The target is an archaeal protein containing a TrmB transcription regulator N-terminal domain, from unclassified Candidatus Bathyarchaeota.

Target sequence: MLYVKRGSGFCMPLSKFEALVLMALAREGPLTITGIRRHTGISPSAVYTAVRGLRVKGLVVEEQEKEFPFRRFITATEKGLKVAGLLRDVEKLLQGG

Starting nanobody, numbered sequentially rather than by an antibody scheme: QVQLQESGGGSVQAGGSLRLSCVASGSSIYLYRMDWYRQAPGKQRELVAGILGRTIIKYGDFVKGRFTISRDNAKNTVYLQMDSLKPEDTAVYYCAAVKNKFGKGTPDYWGHGTQVTVSS

Computed backbone of the complex, before any changes:
């Protein structure tokens, strides 16, 4: 479980980078690590860490092509797509008005 | 589990354009590779285009830049923009969904097809 604690009981459900990566995957579909870097602009190490956190939360999976060049894609799960939709709704409400 | 409905077919003069749509219901198109196939009378079905996500796209060799596949996840819809149409493009066009999206999987679900007729 990856979140930031403060002196209260409230914990952030996703890190900033986890949210950015998940939203990119929901928008674009499956992406390689290089594709995620291109669409988010964050460092390779930050992408790797964010993808790992999302996998632990069941929001993404890694899938490999069965033929050459056997690229590895990160894909949002159904749960991941639902979370991305909710994040989009929160974003719209905060920017509305 | 996914139901597919094509629209946008019709008759057009050579050199014209048509835009086909495929609306999916029952499941999100995000979960599938979405393909367009076509079948002319007396011929086997052939792949026209496939799309996975927004950016993983393949076209049949005969397309030669004349067609563009795209998708709109919000409308759960896949499109085929067909430009510079030729009489040999006359066929029934089928929307299809492939569950095994990262392999050589054949389509698991098919639409009913929409007729495209291109006259000289």
């Amino acid at each position: 479980m990856l979140y930031v604690k403060r002196g209260s009981g409230f914990c952030m459900p996703l890190s900033k980078f986890e949210a950015l990566v998940l939203m990119a995957l929901a928008r674009e579909g499956p992406l390689t690590i290089t594709g995620i870097r291109r669409h988010t602009g964050i460092s390779p190490s930050a992408v790797y860490t964010a993808v790992r956190g999302l996998r632990v939360k069941g929001l993404v999976v890694e899938e490999q092509e069965k033929e050459f060049p056997f690229r590895r894609f990160i894909t949002a799960t159904e749960k991941g797509l639902k979370v991305a939709g909710l994040l989009r709704d929160v974003e719209k409400l905060l920017q509305g008005g | 589990q996914v139901q597919l409905q094509e629209s946008g077919g019709g008759s057009v003069q050579a050199g014209g354009s048509l835009r086909l749509s495929c609306v999916a219901s029952g499941s999100s198109i995000y979960l599938y590779r979405m393909d367009w196939y076509r079948q002319a009378p007396g011929k086997q079905r052939e792949l026209v285009a496939g799309i996975l996500g927004r950016t993983i796209i393949k076209y049949g060799d005969f397309v030669k830049g004349r067609f563009t596949i795209s998708r709109d996840n919000a409308k759960n819809t896949v499109y085929l923009q067909m430009d510079s149409l030729k009489p040999e493009d006359t066929a029934v066009y089928y929307c299809a969904a492939v569950k095994n999206k990262f392999g050589k999987g054949t389509p698991d679900y098919w639409g009913h097809g929409t007729q495209v007729t291109v006259s000289s």

Every structure and every effect on binding here is a computed prediction, not a measurement.

Should p.Tyr30Arg be considered a downgrade from the starting design?

Result: No, it is predicted to be essentially a lateral move. In the binder's CDR1 loop, Tyr30 hydrogen-bonds to the backbone of target Leu25 and Ala76 and rests against Gly29, Thr75, Ala76 and Leu81. Arginine keeps only the Leu81 contact, and the contacts don't explain why losing so much matters so little. The starting sequence remains the working design.

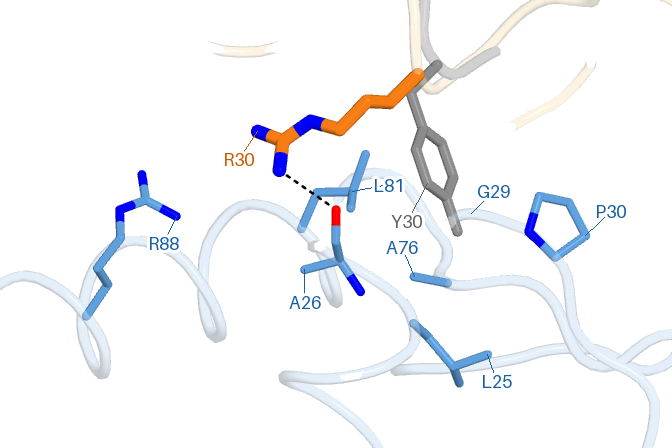
The p.Tyr30Arg edit near target Leu25, Ala76 and Leu81, with the old side chain gray, the new one orange and target residues blue. Throughout, dashed lines are the polar contacts of just the one model drawn; the text goes by what most predictions agree on, which may be fewer bonds.

Does p.Tyr30Leu + p.Phe102Tyr weaken binding?

Result: Yes, the prediction is that it does. Leu30 touches target Ala26 and Leu81 but has no hydroxyl to bond with the backbone. In CDR3, Phe102 lies against target Pro30, Glu63, Glu65 and Phe73 and makes a backbone hydrogen bond with Lys66. Tyrosine preserves all this and adds a hydrogen bond to Thr75. The visible losses are at binder position 30, but arginine lost similar contacts harmlessly, so the cause is uncertain. Neither edit is kept.

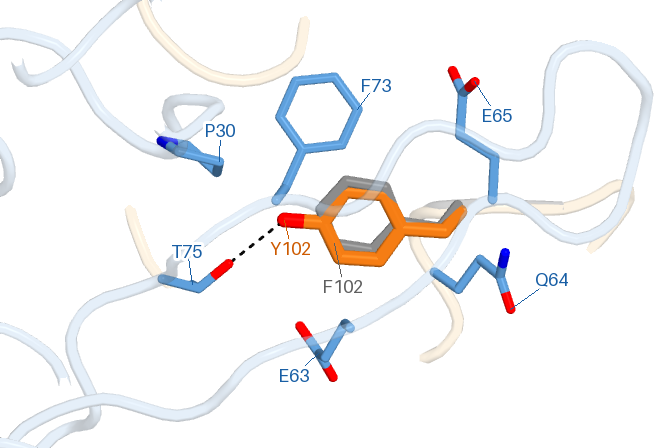
The p.Phe102Tyr edit among target Pro30, Glu63, Glu65, Phe73 and Thr75.

Does p.Ile56Leu + p.Gly103Asn cost us anything in binding to the target?

Result: No, predicted binding holds. In CDR2, Leu56 meets target Phe73 just as its isomer isoleucine did. In CDR3, Asn103 settles against target Lys66, which glycine only grazed, while the backbone bond between binder Phe102 and that lysine disappears. The gain and loss may cancel, and the working design stays as it is.

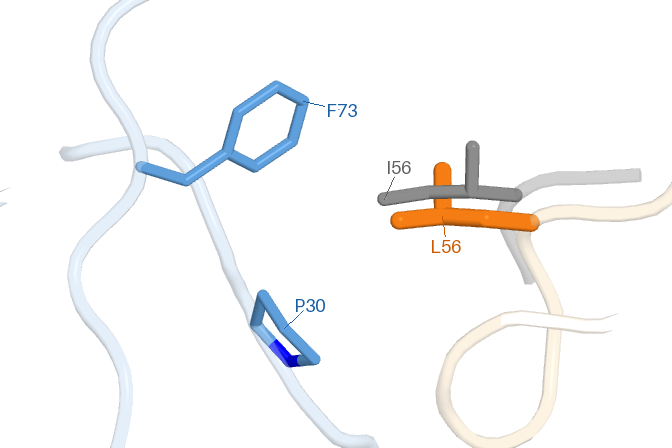
The p.Ile56Leu edit beside target Pro30 and Phe73.

Is p.Lys101Leu a downgrade from the working design?

Result: Yes, a large predicted downgrade. Lys101, in CDR3, forms a salt bridge with target Glu63. Leucine has no charge to offer that carboxylate, which probably removes useful support, and the binder can no longer be placed with confidence. We keep the lysine.

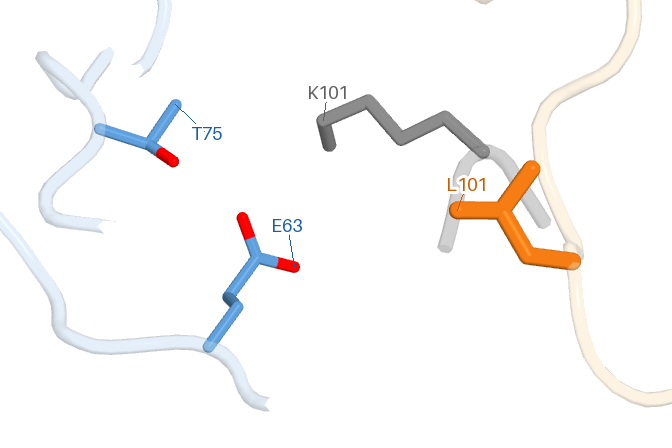
The p.Lys101Leu edit, laid onto the earlier design's pose, near target Glu63 and Thr75.

Does p.Tyr30Lys + p.Phe102Leu weaken binding?

Result: Yes, modelled binding is far weaker. No reliable arrangement of the complex emerges, so we can reason only from what is removed: the tyrosine that bonds to the target's backbone and the phenyl ring that spans target Pro30 and Phe73. Either loss could be responsible, and both edits are dropped.

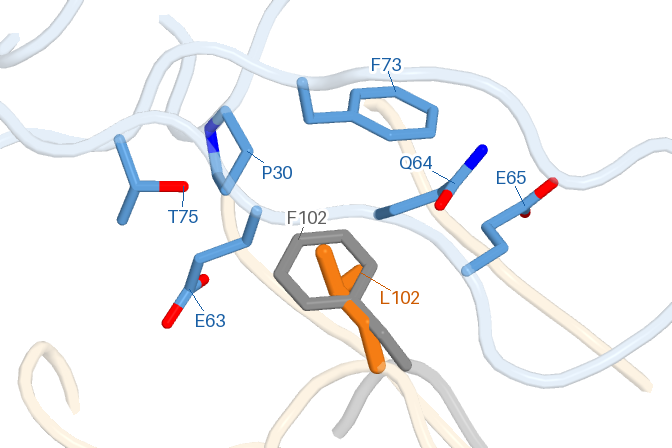
The p.Phe102Leu edit among target Pro30, Glu63, Glu65 and Phe73.

Do we pay anything in binding for p.Leu31Ile + p.Gly53Gln?

Result: Yes, a great deal of predicted binding is lost. Leu31, in CDR1, leans on target Glu78, while Gly53, in CDR2, skims target Glu28, Gly29 and Pro30. Isoleucine branches closer to the backbone than leucine, and glutamine adds bulk where there may be little room. With the pose now uncertain, we cannot apportion the damage, and we keep neither.

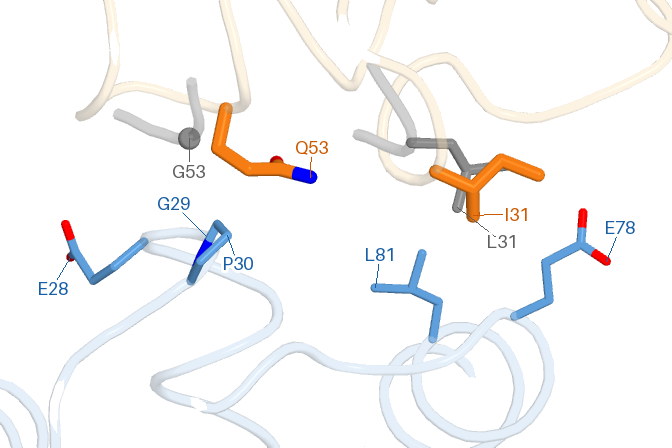
The p.Leu31Ile + p.Gly53Gln edits, with target Glu28, Gly29, Pro30, Glu78 and Leu81.

Should we count p.Leu52Met + p.Phe102Tyr as a downgrade?

Result: Yes, it is a predicted downgrade, and the pair is set aside. Leu52, in CDR2, sits against target Pro30, which binder Phe102 also touches. A more flexible chain and an added hydroxyl might disturb that shared nonpolar contact, but there is no dependable pose to check. Both designs carrying Tyr102 fall behind, although neither tests it alone.

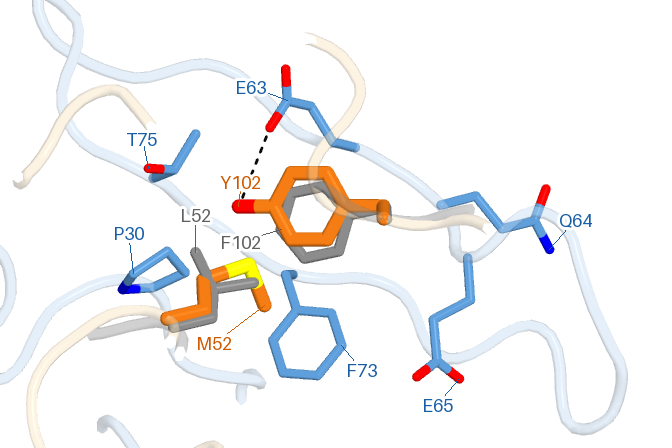
The p.Leu52Met + p.Phe102Tyr edits around target Pro30, Glu63, Phe73 and Thr75.

Does p.Leu31Phe + p.Lys101Leu weaken binding?

Result: No, computed binding looks unaffected. Leu101 gives up the salt bridge to target Glu63 and finds no lasting partner. Phe31, however, reaches beyond target Glu78 to Thr77 and Leu81. Since p.Lys101Leu alone is so damaging, the broader aromatic contact appears to compensate. A tie leaves the working design unchanged.

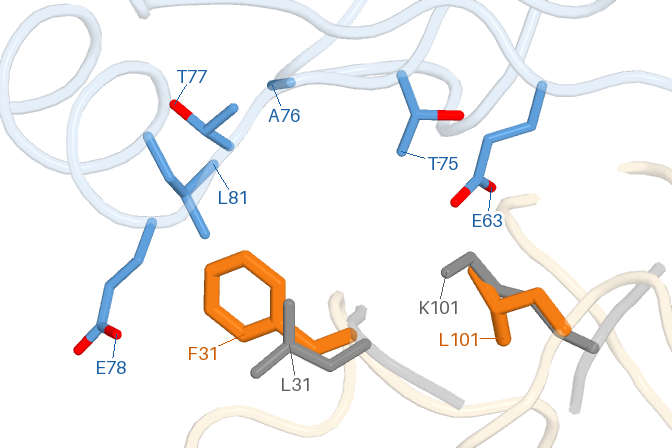
The p.Leu31Phe + p.Lys101Leu edits, with target Glu63, Thr77, Glu78 and Leu81.

Does p.Gly53Glu + p.Phe102Leu cost us any binding?

Result: Yes, the predicted loss is large, and the binder finds no convincing position. Glu53 would bring negative charge near target Glu28, and Leu102 offers less flat surface to target Pro30 and Phe73 than the ring it replaces. Both are plausible liabilities, and neither goes forward.

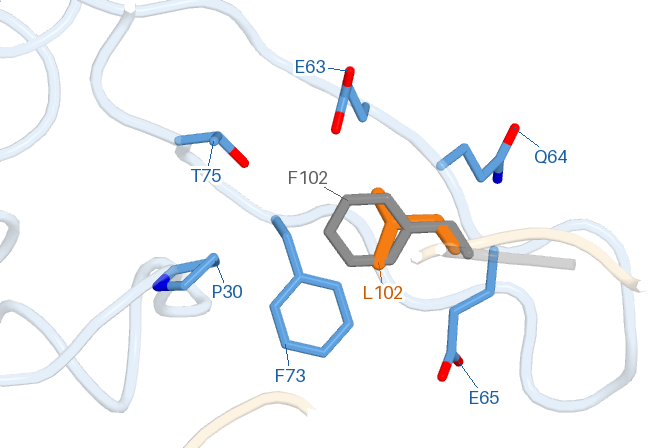
The p.Phe102Leu edit facing target Pro30, Glu63, Glu65 and Phe73.

Is p.Gly53Glu on its own a downgrade?

Result: Yes, a predicted downgrade, though milder than with Leu102 alongside, which suggests that the leucine does harm of its own. The pose is again unresolved. Glycine's closeness to the target loop from Glu28 to Pro30 may leave no space for a long side chain, which would fit the glutamine design too. Gly53 stays.

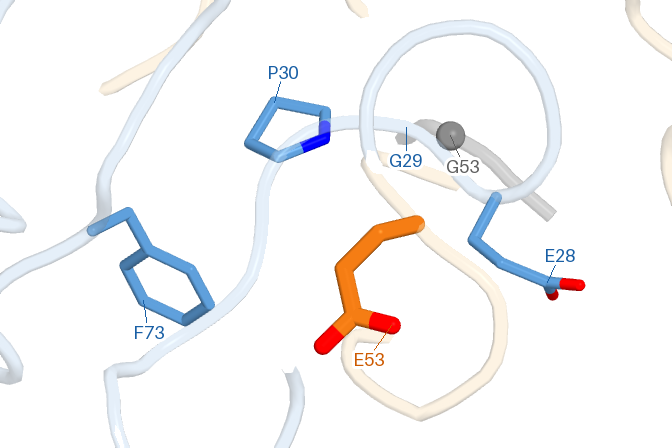
The p.Gly53Glu edit beside target Glu28, Gly29, Pro30 and Phe73.

Does p.Leu52Trp + p.Lys104Asn weaken binding?

Result: Yes, it is expected to. Tryptophan puts a much larger group where leucine meets target Pro30. Asparagine removes the charge with which Lys104, in CDR3, forms a salt bridge to target Glu67. Lacking a trustworthy pose, we cannot separate possible crowding from lost attraction, and both edits are discarded.

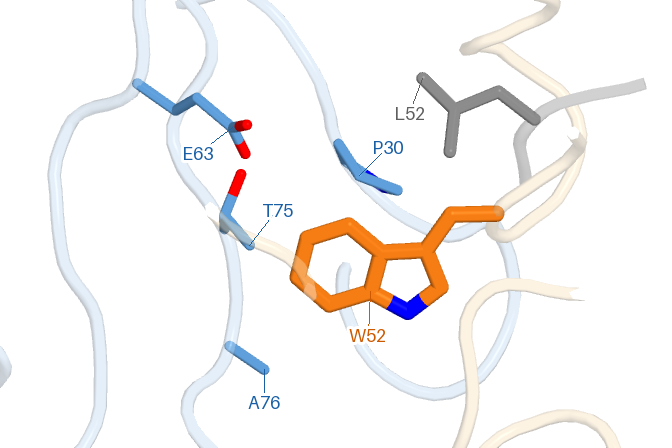
The p.Leu52Trp edit near target Pro30, Glu63, Thr75 and Ala76.

Does p.Leu31Phe + p.Gly103Asn cost us anything against the target?

Result: No, it gains a great deal of predicted binding. Phe31 again extends from target Glu78 to Thr77 and Leu81, this time with the Lys101 salt bridge intact. Asn103 holds no steady contact, and binder Phe102 loses its backbone bond to target Lys66. The earlier rescue of Leu101 makes Phe31 the likelier contributor, though this pair cannot establish that. Both edits enter the working design.

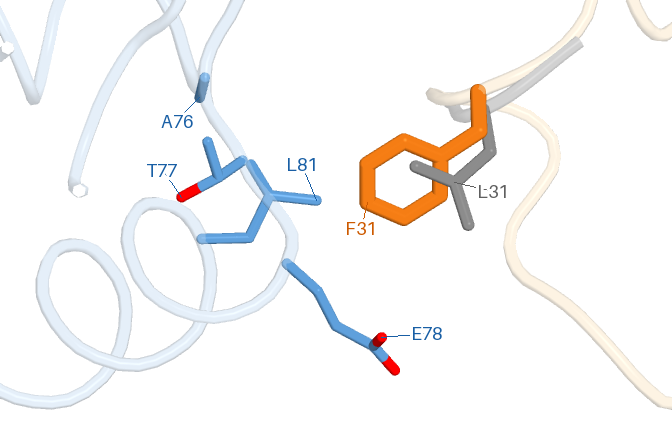
The p.Leu31Phe edit beside target Thr77, Glu78 and Leu81.

Should p.Leu52Met + p.Phe102Asp be considered a downgrade from this new working design?

Result: Yes, a severe one by prediction, with no credible placement of the binder. Aspartate would replace the ring with a negative charge between target Glu63 and Glu65, inviting repulsion. Met52 also alters a contact with target Pro30 and may share the blame. We keep neither.

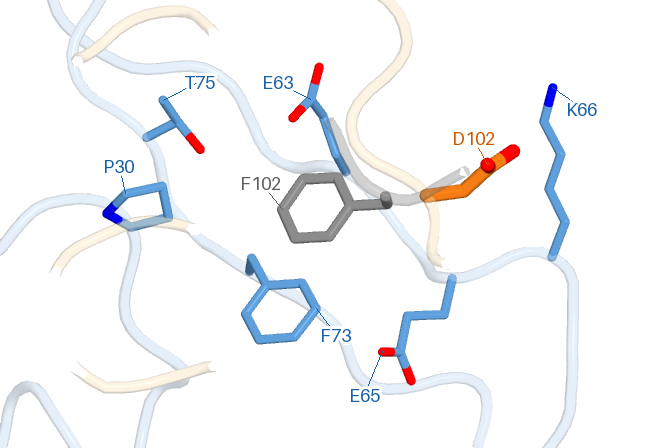
The p.Phe102Asp edit among target Pro30, Glu63, Glu65 and Phe73.

Does p.Tyr30Trp + p.Ile56Trp weaken binding?

Result: Yes, predicted binding falls sharply. Trp30 still touches target Ala26, Gly29 and Leu81, but loses Thr75, Ala76 and the backbone hydrogen bonds. Trp56 keeps target Phe73 and adds a hydrogen bond to Glu65. Arg30 also lacked those backbone bonds, so the trouble may instead be fitting these bulky rings, at either position or both. The working design is unchanged.

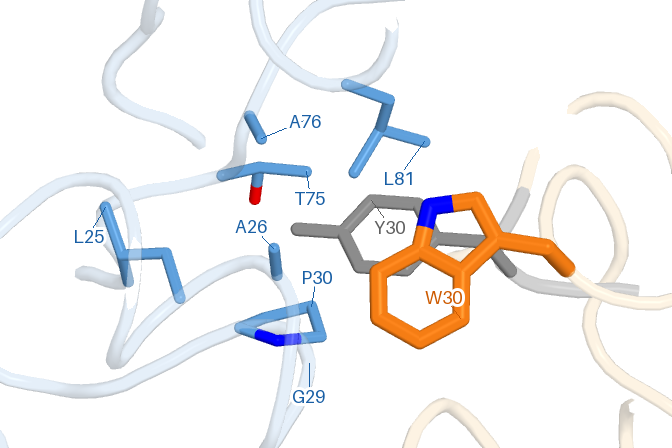
The p.Tyr30Trp edit among target Leu25, Ala26, Gly29, Ala76 and Leu81.

Is there any cost in binding to p.Leu52Ile + p.Lys101Arg?

Result: No, it gains modelled binding. Ile52 maintains the contact with target Pro30. Arg101 retains the salt bridge to target Glu63 and adds a hydrogen bond to Thr75, while binder Tyr30 loses touch with that threonine. Arginine's broad guanidinium group can serve several partners at once, a plausible source of the gain, although isoleucine may also help. Both join the working design.

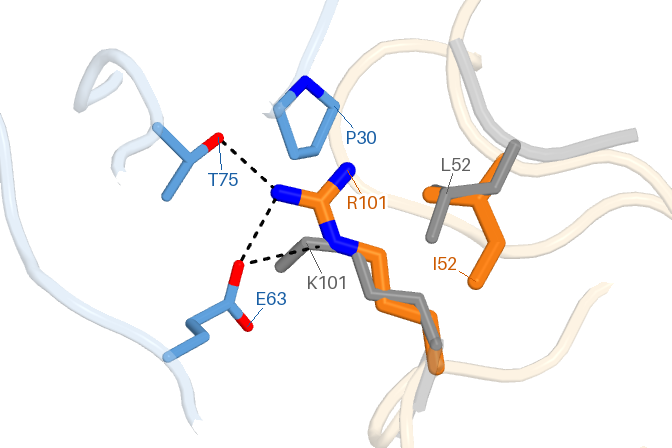
The p.Leu52Ile + p.Lys101Arg edits, with target Pro30, Glu63 and Thr75.

Does p.Phe102Arg amount to a downgrade?

Result: Yes, a large predicted downgrade. A positive charge might seem suited to the nearby glutamates, but Arg102 only brushes the target from Glu63 to Lys66 and abandons Pro30 and Phe73. Binder Tyr30 gains a hydrogen bond to target Thr75, evidently too little to compensate. This single edit suggests that the position needs a snug nonpolar ring more than a complementary charge. Phe102 stays.

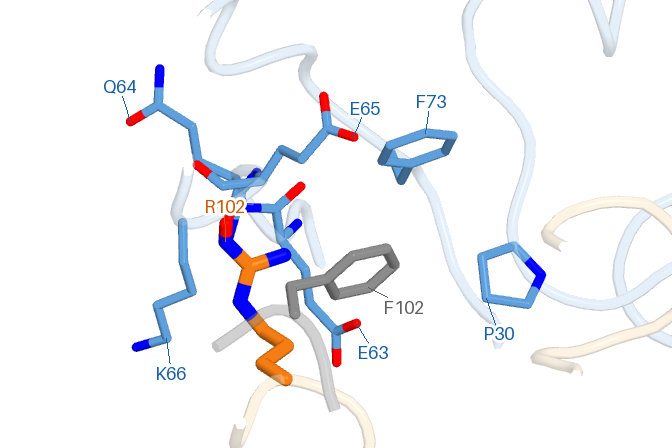
The p.Phe102Arg edit near target Pro30, Glu63, Glu65, Lys66 and Phe73.

Does p.Ile56Met weaken binding?

Result: No, it is predicted to strengthen it. Isoleucine touches only target Phe73, as leucine did, whereas methionine reaches Pro30 as well. Its longer, unbranched chain probably covers more of this nonpolar patch without the bulk of tryptophan. Met56 enters the working design.

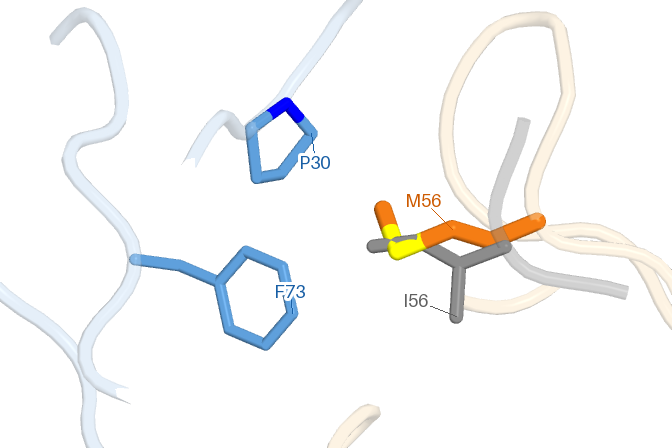
The p.Ile56Met edit beside target Pro30 and Phe73.

Does p.Gly53Arg + p.Phe102Gly cost us anything in binding?

Result: Yes, much predicted binding is lost, along with any well-defined pose. Gly102 removes the ring that covers target Pro30 and Phe73, and Arg53 adds a long side chain close to target Glu28 and Gly29. Both positions have resisted change before, so either could account for the loss. Neither edit is kept.

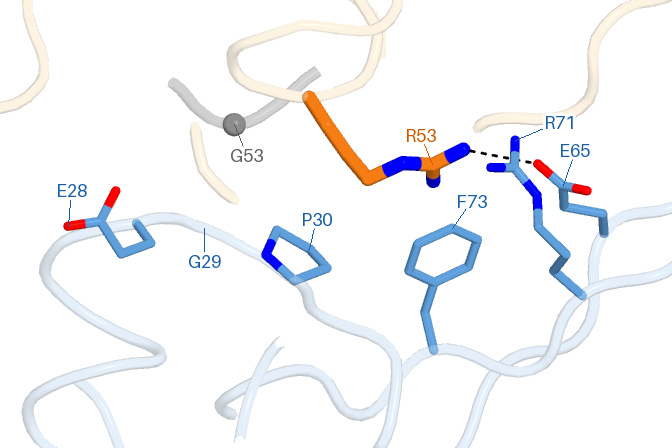
The p.Gly53Arg edit near target Glu28, Gly29, Pro30 and Phe73.

The best design overall carries p.Leu31Phe + p.Leu52Ile + p.Ile56Met + p.Lys101Arg + p.Gly103Asn. It is predicted to bind far better than the start, with a confidently modelled interface.

Final sequence: QVQLQESGGGSVQAGGSLRLSCVASGSSIYFYRMDWYRQAPGKQRELVAGIIGRTMIKYGDFVKGRFTISRDNAKNTVYLQMDSLKPEDTAVYYCAAVKNRFNKGTPDYWGHGTQVTVSS

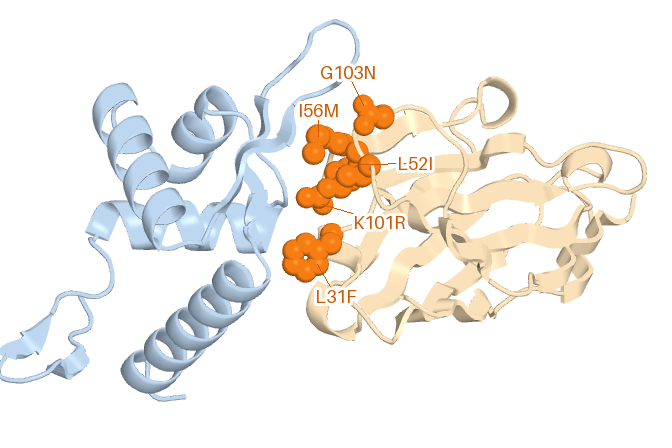
The whole final complex, with the target pale blue, the binder pale orange and the side chains that differ from the start as orange spheres.

What, then, does this target want from a binder? The predictions favor nonpolar cover over target Pro30 and Phe73: phenylalanine at binder position 102, methionine at 56 and a compact aliphatic residue such as isoleucine at 52. In CDR1 they favor Phe31 against target Thr77, Glu78 and Leu81, beside Tyr30 bonding to the backbone of target Leu25 and Ala76, although arginine at 30 is tolerated in the starting design.

Around that core, the predictions favor positive charges paired with the target's glutamates: binder Arg101 with Glu63, Lys104 with Glu67, and the unedited Arg54 of CDR2 with Glu28. Binder Asn103 touches target Lys66 and bonds to its backbone in the final model, but its own contribution is untested.

The predictions argue against replacing binder Phe102, putting a long side chain on Gly53 or removing the positive charge at 101. Tryptophan at 30, 52 or 56 also looks unpromising, though it appears only in paired edits.